# Recognition of an NADH:ubiquinone Oxidoreductase 30 kDa Subunit Domain by a Helical Minibinder

The target is the NADH:ubiquinone oxidoreductase 30 kDa subunit domain-containing protein from Chloroflexota.

Target sequence: MAEQEENQEPASPPAESSETPAAAAHAEPNPPADPLEALTPAGRELLDDFLDVLKEFDPQAGALDDIPQVSIDKKHTLDACRLMKDDPRVGAQMLLCLSCVDYTEYFQMVYVLQSLRPERTLVLRTDIPYSDATIPSVTSVWRAADWYEREAHDLFGVSFDGHPDLSPLLLYEGFEGYPGRKEFPFNEYQEF

Starting binder sequence: MSLKEKAREPFREDLEEAKKSKSNEGERRIISRIKRKIIKNPGKREIYFEVLIEIISEIRKSK

Here is the predicted structure of the unmutated complex.
Amino acid sequence: MAEQEENQEPASPPAESSETPAAAAHAEPNPPADPLEALTPAGRELLDDFLDVLKEFDPQAGALDDIPQVSIDKKHTLDACRLMKDDPRVGAQMLLCLSCVDYTEYFQMVYVLQSLRPERTLVLRTDIPYSDATIPSVTSVWRAADWYEREAHDLFGVSFDGHPDLSPLLLYEGFEGYPGRKEFPFNEYQEF
Amino acid sequence: MSLKEKAREPFREDLEEAKKSKSNEGERRIISRIKRKIIKNPGKREIYFEVLIEIISEIRKSK
């Protein structure tokens, strides 16, 4: 009886069992791969142009799959958007979506853009502190921003400097609170 | 299956329809649905936002 357990229990093959020698422990998933490694050569070329066009704004590189992303300080938003649309290396002719995300102590504004040549998606991101929930409007760059900025204002309370009309879009008149915020008490409302 | 793949599954049929459509109606509907998920699921907001960006990109690549 004891002979069987001793002979069968040795974790001699560490690479094949739950026993994990230090070397086999490195078979765990590596830390998330550098997001930039997911970019194809064409995606990387667009990212490089994106960064160069925005170089005066201290851009931070990123990616989501083969979609280049850049982050900048919110004070540069309008100038950056103008450059992205006007410079043919980026050529961001269309704003496909603008959305606000609540990260608890700050919002992030996310601009999903379409370059025409190549026909590729790219993303601009910027953080907005709760304590200063304002950002320049980009309605002067893309008319599509008008509706999206009104939506973000309604849902999150972000103000858009220079927006021609931030009257409520999605919420009924007199609605209290910002249903896009993390702390919004959905359970206390019967309608949204 | 990853959390992102699970978050994406409810939109799969609508995504294929939006890729085939000449109008942007399907795309706008998917965007609206995903934004509602972002608002109502605070613990999964980053995942749903990634799905939003990916779906928009896929629709545009198909056209």
């Amino acid at each position: 009886m004891a002979e069987q357990e001793e002979n069968q229990e040795p974790a001699s093959p560490p690479a094949e069992s739950s026993e994990t020698p230090a070397a086999a422990a490195h078979a765990e998933p590596n830390p998330p791969a550098d997001p930039l490694e997911a970019l194809t050569p064409a995606g990387r070329e667009l990212l490089d142009d994106f960064l160069d066009v925005l170089k005066e704004f201290d851009p931070q590189a990123g990616a989501l799959d083969d979609i280049p992303q850049v982050s900048i300080d919110k004070k540069h938003t309008l100038d950056a958007c103008r450059l992205m649309k006007d410079d043919p290396r980026v050529g961001a002719q269309m704003l496909l979506c603008l959305s606000c995300v609540d990260y608890t102590e700050y919002f992030q504004m996310v601009y999903v853009l379409q370059s025409l040549r190549p026909e590729r998606t790219l993303v601009l991101r910027t953080d907005i502190p709760y304590s200063d929930a304002t950002i320049p409007s980009v309605t002067s760059v893309w008319r599509a921003a008008d509706w999206y900025e009104r939506e973000a204002h309604d849902l999150f309370g972000v103000s858009f400097d220079g927006h021609p009309d931030l009257s409520p879009l999605l919420l009924y008149e007199g609605f209290e609170g910002y249903p896009g915020r993390k702390e919004f008490p959905f359970n206390e409302y019967q309608e949204f | 299956m990853s959390l992102k793949e699970k978050a994406r599954e409810p939109f799969r049929e609508d995504l294929e329809e939006a890729k085939k459509s000449k109008s942007n109606e399907g795309e706008r509907r998917i965007i609206s649905r995903i934004k509602r998920k972002i608002i109502k699921n605070p613990g999964k907001r980053e995942i749903y936002f990634e799905v939003l960006i990916e779906i928009i990109s896929e629709i545009r690549k198909s056209k």

The structures and binding outcomes described here are all computed; none was measured in the laboratory.

## The central strands and the E151 helix

The first round made two replacements on the binder's helix 3, I56->E/S57->M. Predicted binding was reduced, and the starting design remained the current lead. I56 had packed on the target's strand residues L96, C97 and V112, while S57 had touched I67 and T121 and hydrogen-bonded to T121. Neither new side chain was placed with confidence. A charged group at 56 probably suited those nonpolar neighbors poorly, though the pair cannot be separated.

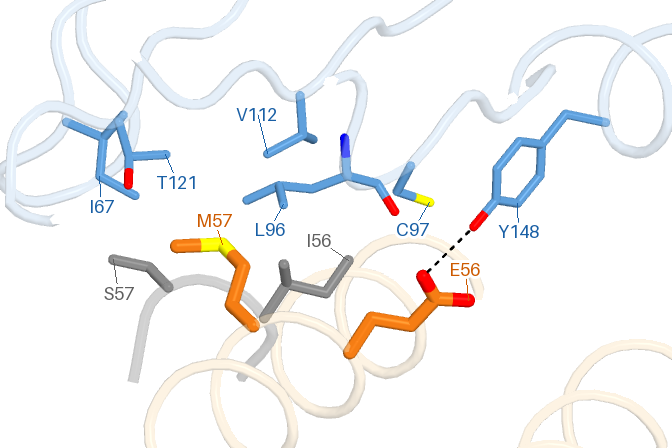
Binder replacements I56->E/S57->M near target residues L96, C97, V112, I67 and T121, with old side chains gray, new ones orange and the target blue. Only one of the repeated predictions is pictured each time, with dashes for its possible hydrogen bonds; the text follows the consensus of the predictions, so the two can differ.

The next round joined helix 2 to helix 3 with K35->N/I56->V. It came out behind in the prediction, so neither replacement was kept. K35's side chain had hydrogen-bonded to the backbone of the target's L98, packed on S99 and formed a salt bridge with E151, on a target helix. Neither N35 nor V56 held a confident position. Asparagine carries no charge to pair with E151, which may have contributed.

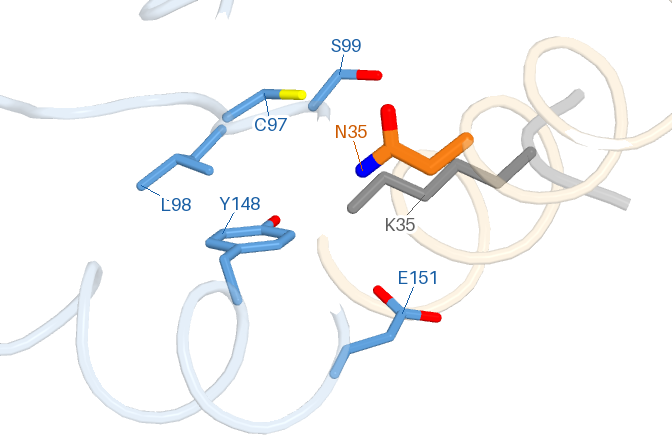
Binder replacement K35->N beside target residues L98, S99 and E151.

K35->E was then tried alone. Predicted binding was again reduced, and K35 stayed in the current lead. The replacement turned a positive side chain negative opposite the target's E151, and E35 had no reliable placement. Repulsion between like charges is a reasonable inference.

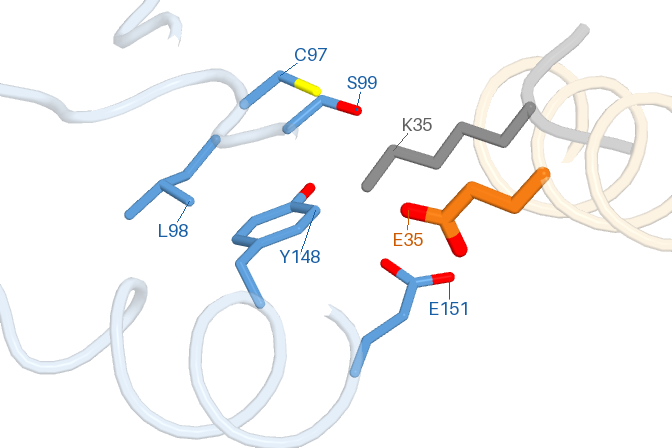
Binder replacement K35->E beside target residues L98, S99 and E151.

## The V101 edge and the D65 corner

Round four paired two helix 3 replacements, R45->T/E50->K. Predicted binding was greatly improved, and both were carried forward. T45 still packed on the target's V101. At 50, contact moved from L64 to the neighboring loop residue D65, where lysine's positive charge was probably better matched than glutamate's. The pose also shifted: the binder's E46 gained a salt bridge with the target's R125, while I53 lost its contact with V123. The gain belongs to the pair.

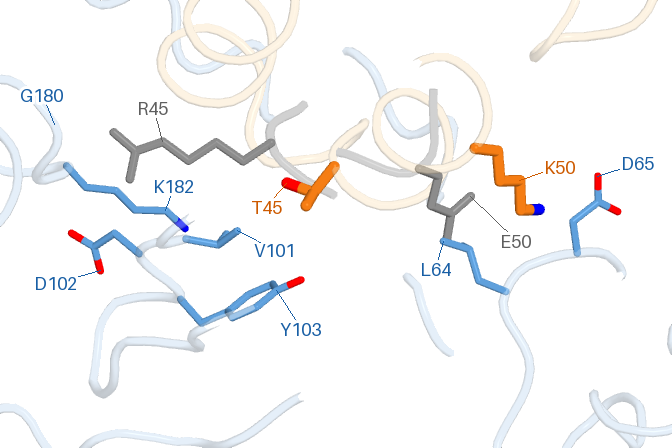
Binder replacements R45->T/E50->K near target residues V101, L64 and D65.

The following round combined K35->H/F49->W. It fell far behind in the prediction, and the current lead was unchanged. K35 had again been engaging L98, S99 and E151, while F49 had packed on the target's S99, V101 and V110. Neither replacement was confidently placed. Tryptophan's greater bulk may have been hard to fit at 49, but the loss of K35 is an equally open explanation.

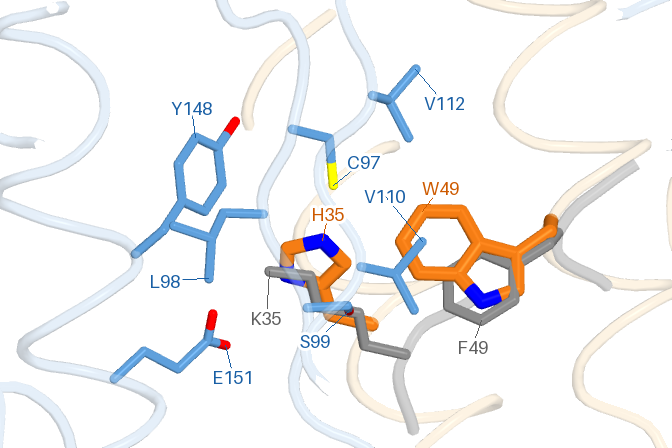
Binder replacements K35->H/F49->W near target residues S99, E151 and V110.

In round six the replacements were K44->L, in a binder loop, and L52->Y, on helix 3. Predicted binding was greatly reduced, and both were dropped. Residue 44 had no steady target contact before or after. L52 had packed on the target's C97; Y52 kept that contact and added V112 as the pose shifted. The contacts therefore do not explain the result.

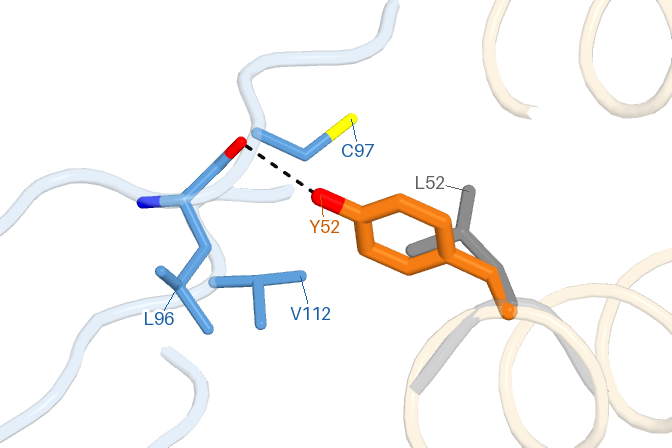
Binder replacement L52->Y near target residues L96, C97 and V112, with the old binder laid onto the new pose.

K4->R/K35->R tested arginine on helices 1 and 2. This pair also came out far behind in the prediction, leaving the current lead in place. R35 kept the hydrogen bond to L98's backbone and the salt bridge with E151, but exchanged contact with S99 for C97 and Y148. R4 lost K4's salt bridge with the target's D65, and the binder's I39 lost G180. Those losses may have mattered; retaining positive charge at 35 was not enough to preserve the prediction.

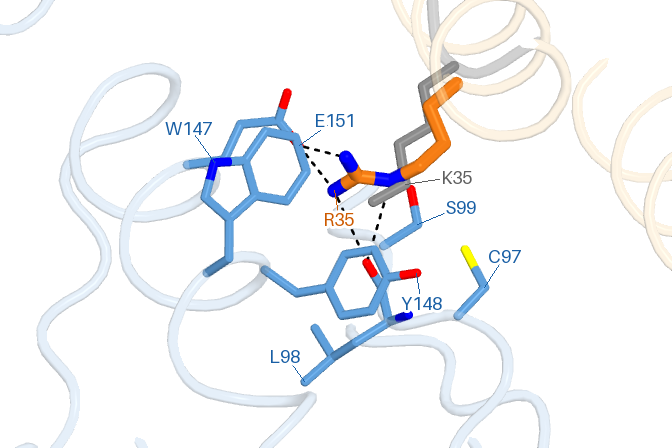
Binder replacement K35->R near target residues C97, L98, Y148 and E151.

## The F156–G180 side and the K182 loop

Round eight changed neighboring helix 2 residues, I39->Y/K40->P. Predicted binding dropped greatly, and neither replacement was retained. I39 had packed on the target's F156 and G180. Y39 kept F156, lost G180 and hydrogen-bonded through its side chain to the backbone of C100. K40 had made only marginal contact with Q4 and E6, and P40 made none that lasted. Proline is generally a poor fit within a helix, so it may have contributed, but the round did not isolate it.

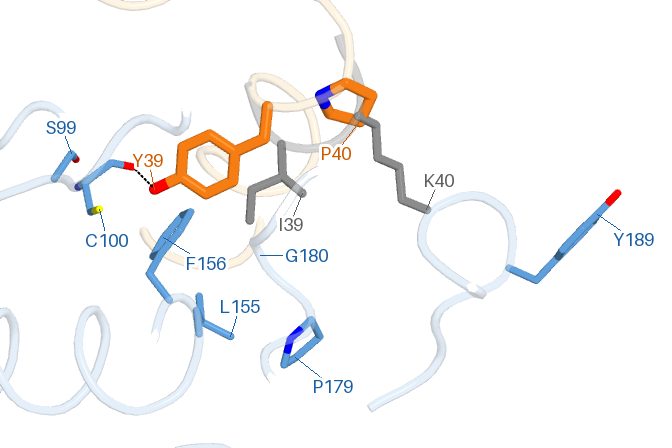
Binder replacements I39->Y/K40->P near target residues F156, G180 and C100.

T45->R was tested by itself on helix 3. It came out far behind in the prediction, and T45 stayed. R45 kept contact with the target's V101 and added Y103, but it also sat near the positively charged K182. With no polar partner recorded for the arginine, that like-charge approach may have been costly.

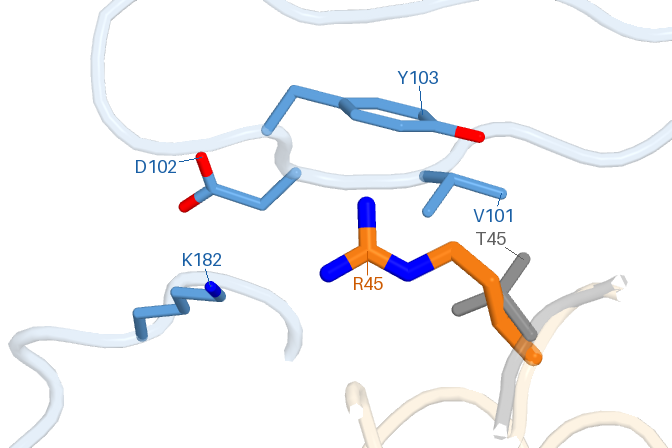
Binder replacement T45->R near target residues V101, Y103 and K182.

The next pair returned to helix 2 with I39->V/K40->I. Predicted binding was reduced, and the current lead did not change. V39 had only faint contact with the target's F156 and G180, which I39 had packed against. I40 exchanged marginal contacts at Q4 and E6 for one at Q190. Valine's smaller side chain probably filled the space at 39 less well, although K40->I may have contributed.

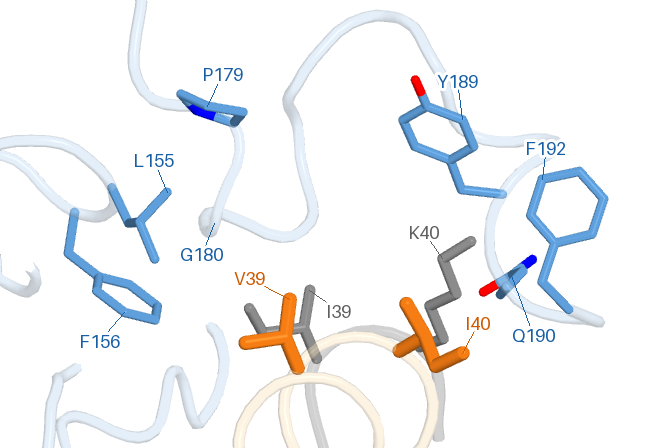
Binder replacements I39->V/K40->I near target residues F156, G180 and Q190.

## Around Y103, R125 and V110

Round eleven brought E46->K/F49->L to helix 3. The pair ended far behind in the prediction and was not adopted. E46 had hydrogen-bonded to the target's Y103 and formed a salt bridge with R125; K46 had no steady target contact. L49 made only light contact with V101, V110 and R125. Putting a positive charge near R125 was probably unfavorable, but this round alone could not separate the two replacements.

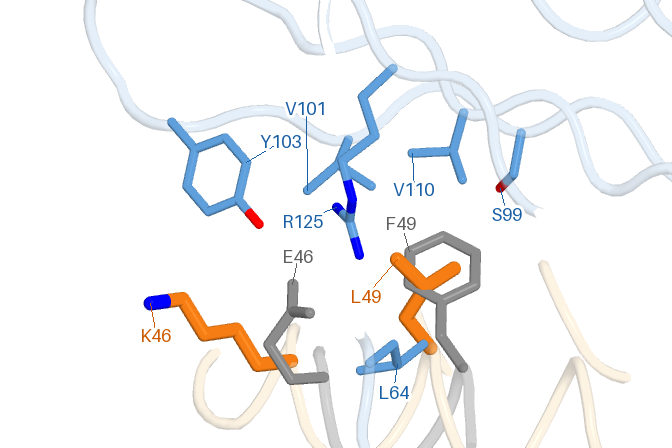
Binder replacements E46->K/F49->L near target residues Y103, R125, V101 and V110.

F49->L was then made alone. Predicted binding was improved, and L49 entered the current lead. This pointed to E46->K, alone or in combination, as the source of the previous round's loss. L49 contacted V110 but no longer S99 or V101. As the pose shifted, the binder's I31 and K35 both gained contact with the target's C97. The smaller side chain may have allowed a better overall fit.

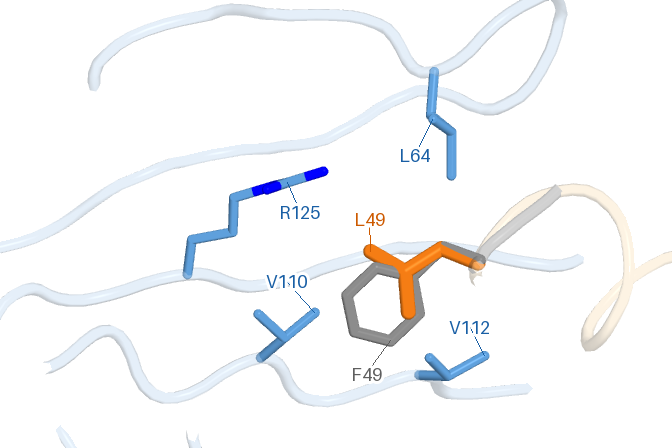
Binder replacement F49->L near target residues V110 and L64, with the old binder laid onto the new pose.

Round thirteen combined T45->R/K50->E, restoring the starting residues at both positions. It came out ahead in the prediction, and both were carried forward. R45 packed on the target's V101 and Y103 and hydrogen-bonded through its side chain to D102's backbone, despite K182 nearby. E50 kept L64 but gave up K50's salt bridge with D65. L49 also regained V101. The new polar contact may help explain why R45 fared differently here than in round nine, but the surroundings had changed too.

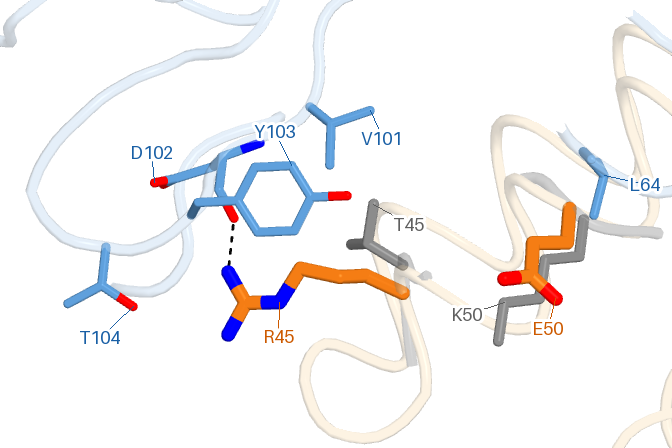
Binder replacements T45->R/K50->E near target residues V101, D102, Y103 and L64, with the old binder laid onto the new pose.

## The L64, I67 and T121 strands

S57->T/K63->Y came next. Predicted binding was essentially unchanged, and the current lead kept S57 and K63. T57 still packed on the target's I67 and T121 and added a hydrogen bond to T121. Residue 63 had no steady target contact in either form. Serine and threonine are similar small, polar side chains, which may account for the small effect.

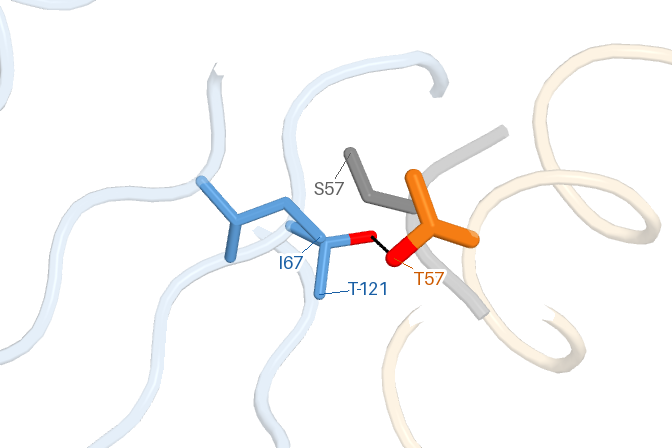
Binder replacement S57->T near target residues I67 and T121.

The round after that made one helix 3 replacement, E50->Q. It was level with the current lead in the prediction, and E50 was retained. Both side chains packed on the target's L64. Removing the negative charge made little difference, suggesting that this contact did not rely on it.

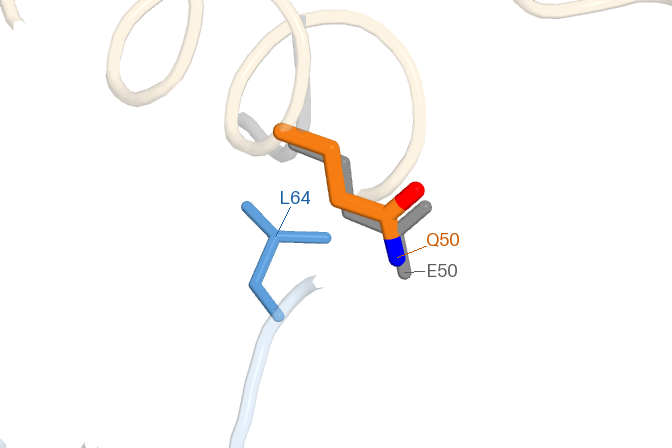
Binder replacement E50->Q beside target residue L64.

I53->E was also tried alone. Predicted binding was greatly reduced, and I53 stayed. It had packed on the target's L64, I67 and V123, whereas E53 had no confident placement. A charged side chain was probably poorly suited to these nonpolar neighbors.

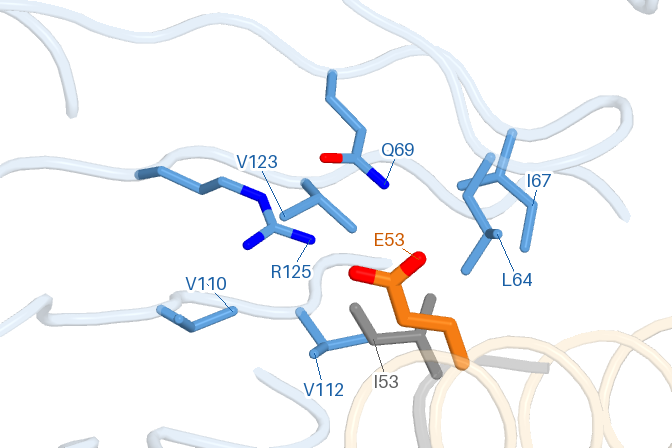
Binder replacement I53->E near target residues L64, I67 and V123, with the variant laid onto the earlier pose.

## The D102 contact and the end of helix 3

R45->L/K63->G revisited the V101 edge. The pair came out far behind in the prediction, and R45 and K63 were kept. L45 still packed on the target's V101 but lost Y103 and the hydrogen bond to D102's backbone. Residue 63 again lacked steady contact. Leucine cannot replace arginine's polar interaction, a likely part of the loss in this setting.

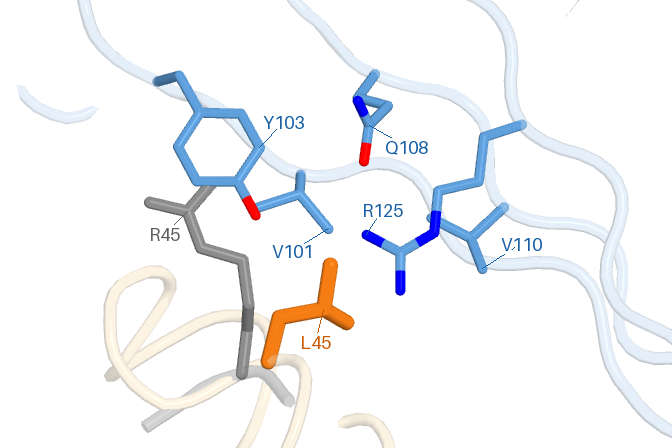
Binder replacement R45->L near target residues V101 and Y103, with the old binder laid onto the new pose.

Round eighteen tested I56->E/K61->Y. Predicted binding was greatly reduced, and neither replacement was adopted. E56 kept L96 and C97 but lost V112. Y61 retained E119 and gained R120 and T121, including side-chain hydrogen bonds to both backbones. These additions did not rescue the prediction; placing charge at 56 may again have been unfavorable.

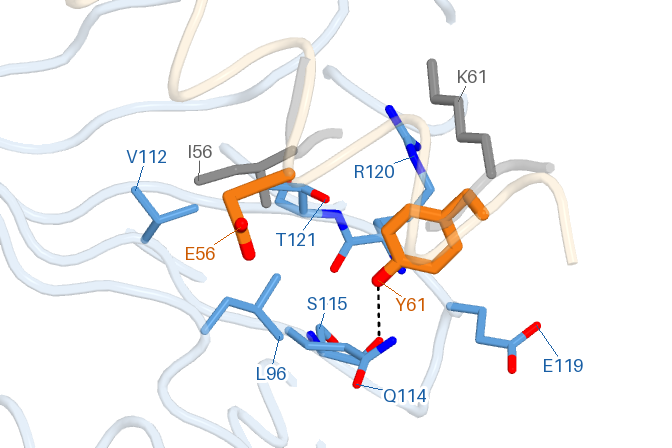
Binder replacements I56->E/K61->Y near target residues L96, V112, E119, R120 and T121.

The lead from round thirteen was therefore the overall best, with predicted binding far better than the start's. Because that round restored R45 and E50, F49->L was the only net difference.

Final binder sequence: MSLKEKAREPFREDLEEAKKSKSNEGERRIISRIKRKIIKNPGKREIYLEVLIEIISEIRKSK

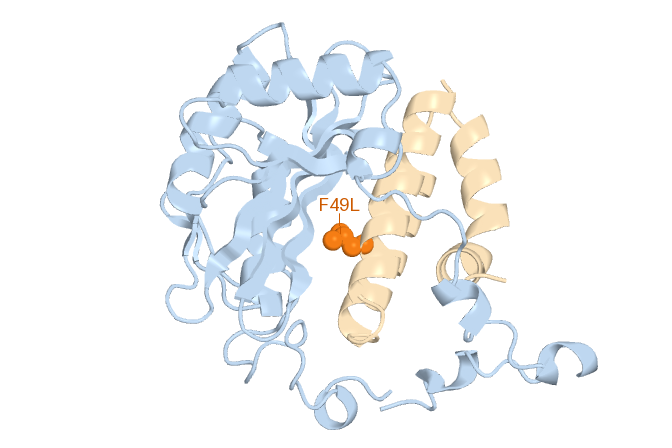
The whole final complex, with the target pale blue, the binder pale orange and the side chain changed from the start shown as orange spheres.

## What this target wants from a binder

The predictions favor a nonpolar core on helix 3. I53 faced L64, I67 and V123, and its replacement by glutamate alone was strongly disfavored. I56 faced L96, C97 and V112; glutamate there fell behind twice, though always with a partner. At 49, leucine was favored over phenylalanine, while tryptophan failed only in a pair. On helix 2, isoleucine at 39 suited F156 and G180 better than the tyrosine or valine pairs.

Charge needs to match its surroundings. Lysine at 35 was favored beside E151 and L98's backbone: glutamate lost alone, and asparagine, histidine and arginine lost in combinations. Glutamate at 46 suited Y103 and R125, and lysine there is best avoided.

Position 45 depended on context. Arginine was favored with L49 and E50, where it reached D102's backbone, but not with F49 and K50. Position 50 tolerated glutamate or glutamine against L64, and serine or threonine at 57 looked interchangeable, although that test included a second replacement. Overall, the predictions favor keeping the nonpolar core free of charge, matching charges at its edges, and judging a side chain by its fit with its neighbors as well as by its number of contacts.